Designing a minibinder for an anti-sigma factor antagonist

The target is an anti-sigma factor antagonist from the Terrabacteria group, possibly a single domain of it: MEITVNPVGEQAAVVQLRGRLDLLVANDVKQRLVKAVNEGFRLLVIDMSEVSFVDSSGLGALIGGLKAARLAGGDLRLAQPGAQALAMLELTTLNRVLRPFPNVTEALQASL

The starting binder has 70 residues: SNPRQAEIARLKKKLAPIKKKAAPHQKKVRKFVRAPTSPKSLRELAEAMKQLQKLAPQRDPIVIRLRELQ

Folding the sequences together gives this model.
């Protein structure tokens, strides 16, 4: 799992994830998301275009990042989740809180 | 049309027990979103998601077909 954090202005960051978002990396991903919020990036856009697999541990990490962002008055949004990730979000109804977008630009520009 | 509406009704009737089986696990996922994270709550999330994924093979074809008809 590679994690790249790219600031966009003063309050947003795009977090690129590459590989499998599973038990082996979930804690590291969560910690990096919380760190980004603590650095002042209250809006996090998770670029999932290169995420090949997501399990329950991975979704837990994203929810942890979402909780941190919301406590800071911001949000966490998903961009370009793959078919497996999107199906999992829909089946769990998590797509209502971890909102998926077709691309990073739309996720950054969305209201609320 | 009556045949299209009859098929929608049949599929919704077939889907209803699957939704009923899914509902308690979806509630556990929502609880995880609202509660403090712990090793126990992570295990509960994992179990709820496992149960939901067991329902996907039965559920997904019905949902796809309903989208086509509606």
């Amino acid at each position: 799992m590679e994690i790249t954090v790219n600031p966009v202005g003063e309050q947003a960051a795009v977090v690129q994830l590459r590989g499998r978002l599973d038990l082996l990396v979930a804690n590291d991903v969560k910690q990096r998301l919380v760190k980004a919020v603590n650095e002042g990036f209250r809006l996090l856009v998770i670029d999932m275009s290169e995420v090949s697999f997501v399990d329950s541990s991975g979704l837990g990490a994203l929810i942890g990042g979402l909780k941190a962002a919301r406590l800071a008055g911001g949000d966490l949004r998903l961009a370009q989740p793959g078919a497996q990730a999107l199906a999992m979000l829909e089946l769990t109804t998590l797509n209502r809180v971890l909102r998926p977008f077709p691309n990073v630009t739309e996720a950054l520009q969305a209201s609320l | 049309s009556n045949p299209r509406q009859a098929e929608i009704a049949r599929l919704k009737k077939k889907l209803a027990p699957i939704k009923k089986k899914a509902a308690p696990h979806q509630k556990k996922v929502r609880k995880f979103v609202r509660a403090p994270t712990s090793p126990k709550s992570l295990r509960e999330l994992a179990e709820a998601m496992k149960q939901l994924q067991k329902l996907a093979p039965q559920r997904d074809p019905i949902v796809i077909r309903l989208r086509e008809l509606q």

The site is mostly helical. One stretch of the target presents S56, L59, G60, I63 and K67, while another runs from A83 through A87, M88, E90, L91 and T92 into a loop bearing T93 and L94. The binder meets it with Q26, V29, F32 and V33 on helix 1, A35 and T37 in a loop, and M49, L52, Q53 and R59 on helix 2.

All structures and binding changes here are computed by a model, and none is measured. Each design mutates the current lead, which at first is the starting binder.

Q: What does A46S do on the binder's second helix?

A: The predicted effect is neutral. Alanine only grazes target S56, and serine does the same, its hydroxyl finding no hydrogen bond with the target. Binder L45 picks up a contact with target I63, but the mutation is not kept.

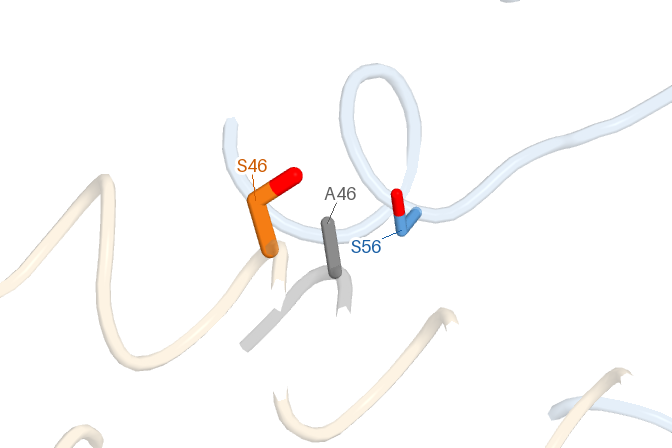
A46S beside target S56, with the old side chain gray, the new one orange and the target blue. These views use one predicted model apiece and draw its polar contacts as dashes; the text counts only contacts that most of the models share.

Q: How does L52R fare, further along that helix?

A: Its predicted effect is strongly negative. Leucine rests against target L91 and T92, whereas with arginine the model cannot place the binder reliably. A charged group is probably hard to accommodate against this largely nonpolar patch, and leucine stays.

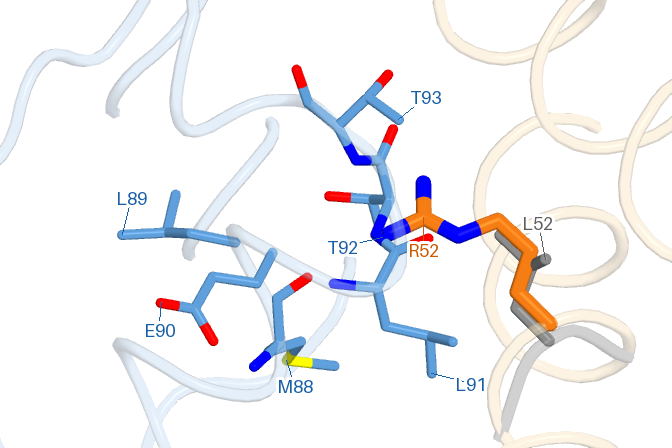
L52R laid onto the earlier pose, with target M88 through T93.

Q: And L52F at the same position?

A: The prediction hardly moves. Phenylalanine covers target L91 and T92 as leucine does, suggesting room for a larger hydrophobic group. Elsewhere, binder I64 reaches target A83, binder M49 leaves target L59, and binder R30 nears the like charge of target R96. The current lead stands.

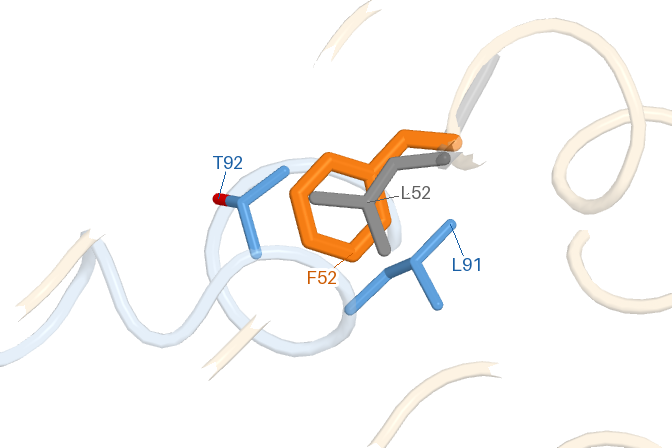
L52F with target L91 and T92, the old binder laid onto the new pose.

Q: What happens with V29E on helix 1?

A: A large negative effect is predicted. Valine sits against target T92 and L94, and the glutamate design has no dependable binding arrangement. The likely cost is stripping water from a carboxylate in a hydrophobic contact, so valine remains.

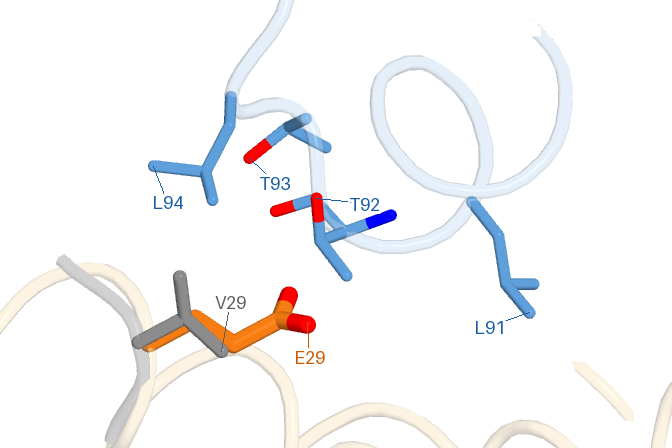
V29E laid onto the earlier pose, with target L91 through L94.

Q: What about D60N on helix 2?

A: The predicted effect is strongly positive, and this design becomes the current lead. Aspartate has no stable target contact, while asparagine settles against target A87. Binder M49 also gains target L94, and binder Q53 gains a contact with target D55 and a hydrogen bond to the backbone of target S56. Since the two side chains are similar in size, losing the charge plausibly lets the helix seat better.

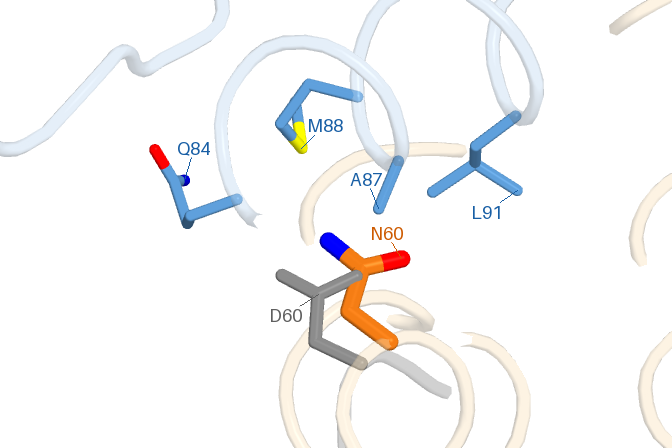
D60N with target Q84, A87, M88 and L91, the old binder laid onto the new pose.

Q: Does A35Q, in the binder's loop, change anything?

A: The predicted effect is negligible, and alanine stays. It only brushes target K67 in the current lead, while glutamine hydrogen-bonds to that lysine through its backbone. Such a bond needs no particular side chain, which may explain the indifference.

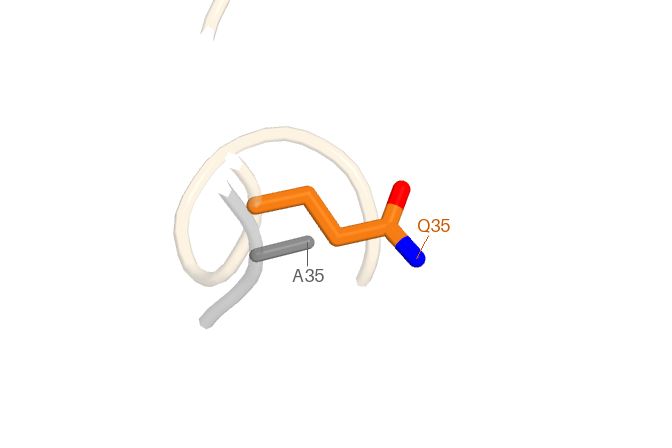
A35Q, with no target residue near enough to draw.

Q: Back on helix 2, where does L52Y lead?

A: To a sharply negative predicted effect. Leucine's fit against target L91 and T92 gives way to a complex the model cannot settle. Phenylalanine is tolerated in the starting binder, so suspicion falls on tyrosine's hydroxyl, which may be crowded or buried without a partner.

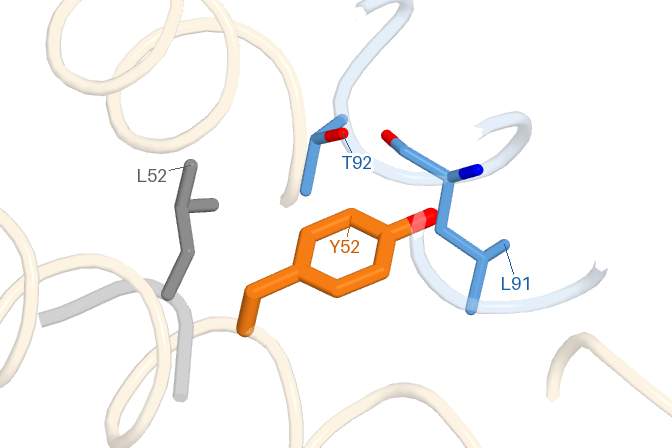
L52Y with target L91 and T92.

Q: Next door, what comes of Q53S?

A: The effect is predicted to be negative. Glutamine lies against target D55 and S56 and hydrogen-bonds to both the backbone and side chain of the latter. Serine merely skims target S56 and M88. Though still polar, it seems too short to make those bonds.

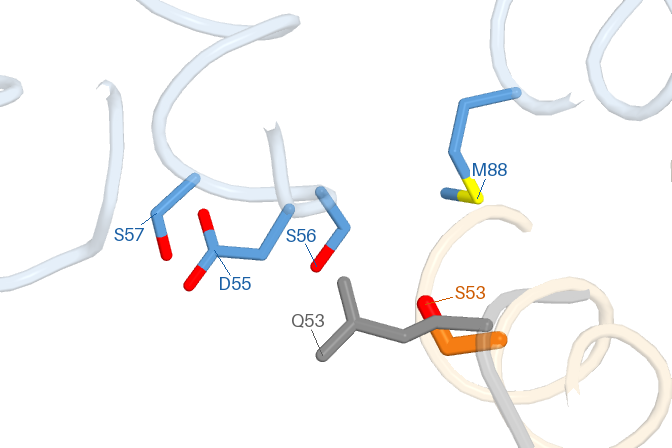
Q53S with target D55, S56, S57 and M88.

Q: What should we expect from A56G on helix 2?

A: The predicted effect is negative and large. Alanine lightly touches target M88 and L91, and glycine keeps only the latter. So small a contact change hardly explains the result, but glycine's flexibility may weaken the helix that positions the neighbouring side chains.

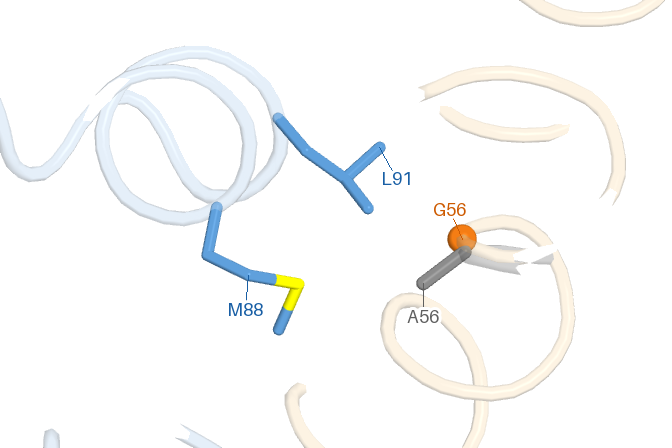
A56G with target M88 and L91.

Q: How does V63E, later in that helix, compare?

A: It has a negative predicted effect. Valine grazes target E90, whereas glutamate holds no consistent contact, perhaps because the two acids repel. The binder also shifts, with its V29, F32, M49 and Q53 gaining or losing contacts, so the cost may not be purely local.

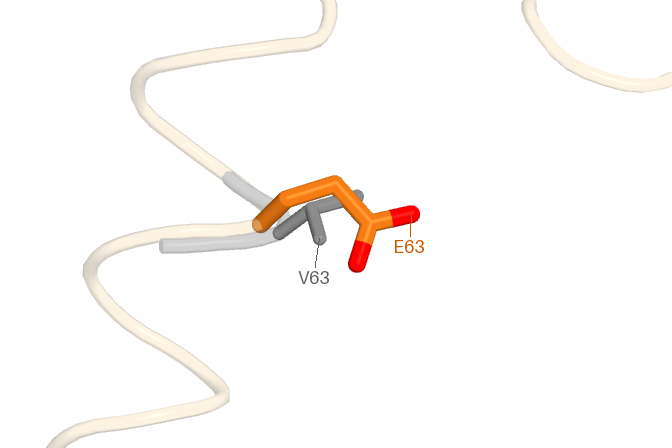
V63E, the old binder laid onto the new pose, with no target residue near enough to draw.

Q: What does the model make of L52I?

A: It predicts a negative effect, and leucine is retained. Both isomers meet target L91 and T92, so the contacts offer no explanation. Isoleucine branches closer to the backbone, which may suit the helix or this patch less well.

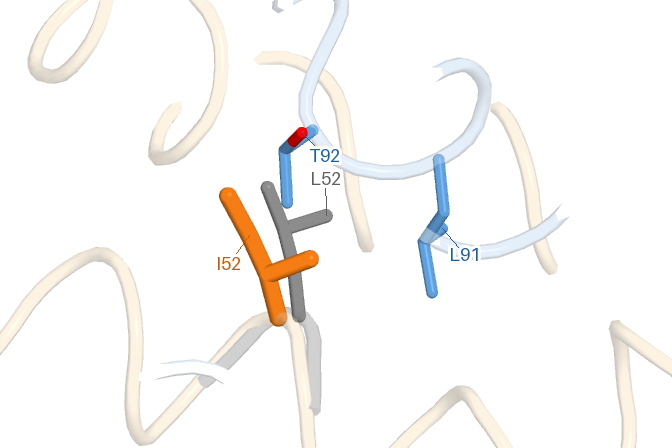
L52I with target L91 and T92.

Q: And R59H on helix 2?

A: Here the predicted effect is positive, and the current lead now carries R59H+D60N. Arginine leans on target L91 and hydrogen-bonds to the backbone of target A87, while histidine keeps only the packing. Binder V63 gains target A87, and binder M49 loses target L94. A compact ring may let this end of the helix fit more closely, outweighing the lost bond.

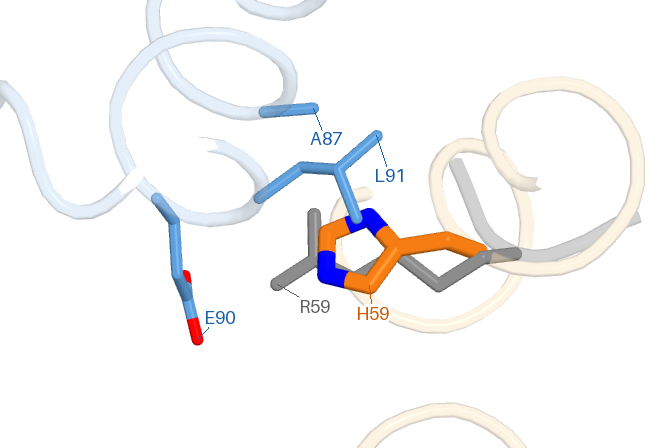
R59H with target A87, E90 and L91.

Q: Returning to helix 1, what follows from V33A?

A: The predicted effect is about nil, so valine stays. Its contact with target V97 is exchanged for a backbone hydrogen bond to target K67. Binder F32 loses packing against target I63 and K67, and binder T37 loses its bond to that lysine, while binder M49 regains target L94. These changes may offset each other.

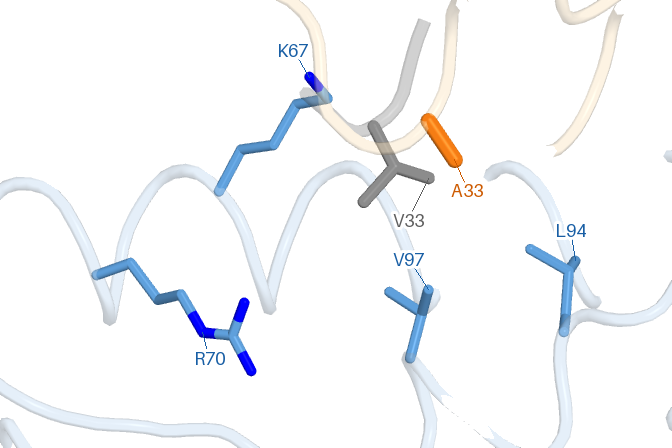
V33A with target K67, R70, L94 and V97.

Q: What does R67K do near the binder's C-terminus?

A: The prediction is essentially unchanged, and arginine remains. It touches target L86 and forms a salt bridge with target E90. Lysine preserves the charge and the bridge, and losing the packing, along with that of binder V63 against target A87, appears to cost little.

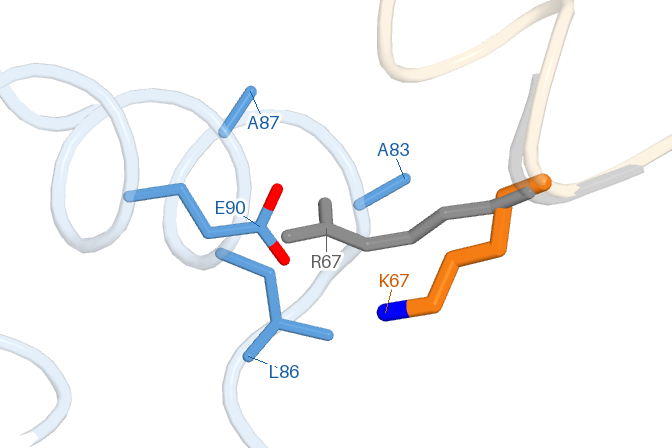
R67K with target A83, L86, A87 and E90.

Q: How does Q26F turn out on helix 1?

A: Its predicted effect is negative. Glutamine contacts target T93 and hydrogen-bonds to the backbone of target L91. Phenylalanine covers target T92 and T93 but cannot make that bond. Binder M49 and H59 gain target L94 and E90 respectively, so the bond seems worth more than the added packing.

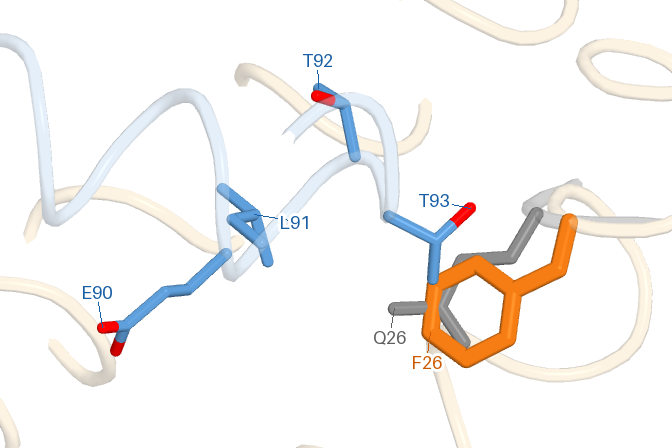
Q26F with target E90 through T93.

Q: What about V63H on helix 2?

A: A neutral effect is predicted, leaving valine in place. Valine contacts target A87, and histidine reaches target E90 as well. Binder M49 and H59 also add contacts, but binder R67 loses its salt bridge to target E90, possibly an even trade.

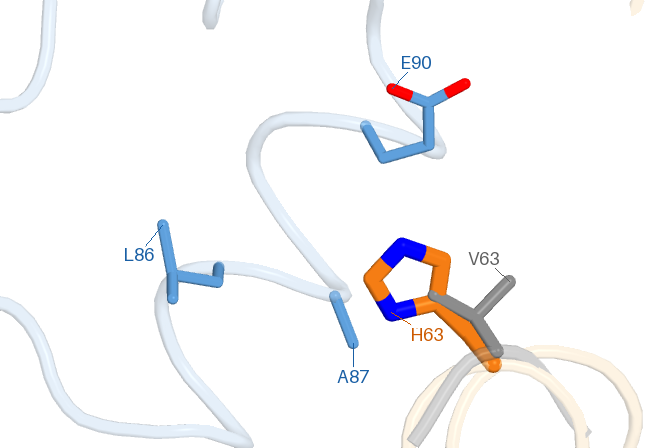
V63H with target L86, A87 and E90.

Q: Earlier in that helix, does L45K matter?

A: Little, according to the prediction, and it is not adopted. Leucine lies against target I63, while lysine just brushes target G60. This position may be peripheral enough for the charge to stay in water.

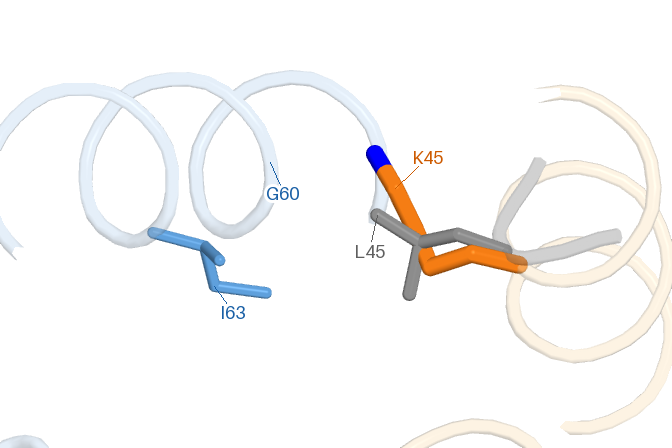
L45K with target G60 and I63.

Q: What happens with R67D?

A: The predicted effect is neutral, and the current lead holds. Arginine's contact with target L86 and salt bridge to target E90 disappear, and aspartate puts a like charge near that glutamate. The contacts do not explain this tolerance, though water may screen charges near the helix end.

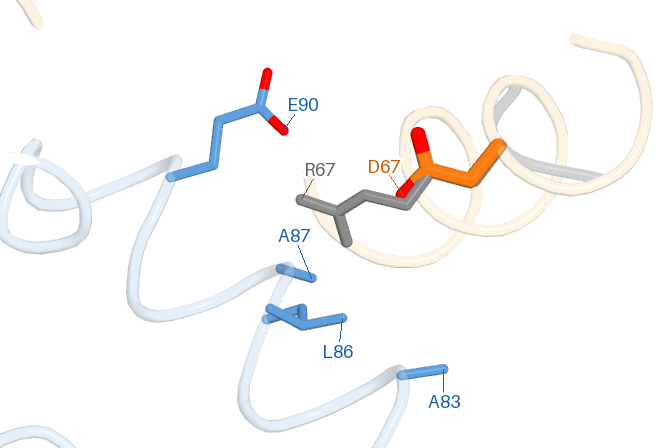
R67D with target A83, L86, A87 and E90.

The best design is R59H+D60N, with a confidently modelled interface and a strongly positive predicted effect relative to the start: SNPRQAEIARLKKKLAPIKKKAAPHQKKVRKFVRAPTSPKSLRELAEAMKQLQKLAPQHNPIVIRLRELQ

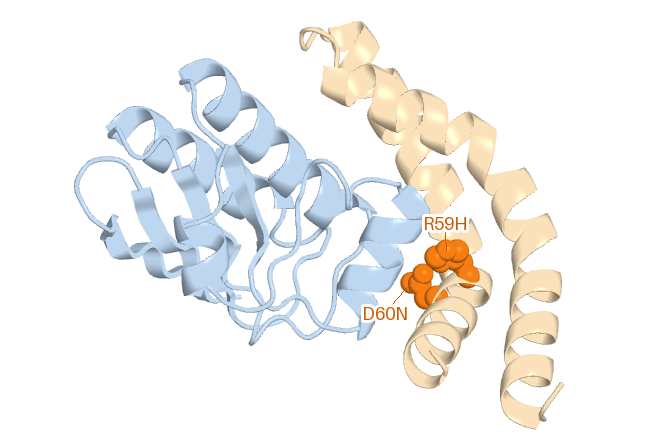
The final complex, target pale blue and binder pale orange, with side chains that differ from the start as orange spheres.

What does this target want from a binder? The predictions favor hydrophobic side chains against target L91, T92 and L94: valine at binder position 29 and leucine at 52, where phenylalanine also serves. Binder F32 and M49 extend the modelled packing toward target I63 and L59, though neither is mutated here. On either side, the predictions favor binder Q26 and Q53, whose amides reach the target's backbone.

Along the binder's second helix, they favor alanine over glycine at 56, histidine over arginine at 59 and, especially, neutral asparagine over aspartate at 60. Binder positions 33, 35, 45, 46 and 67 tolerate the mutations tried. The predictions argue against acids at binder positions 29, 60 and 63, against arginine, tyrosine or isoleucine at 52, and against giving up the hydrogen bonds at 26 and 53.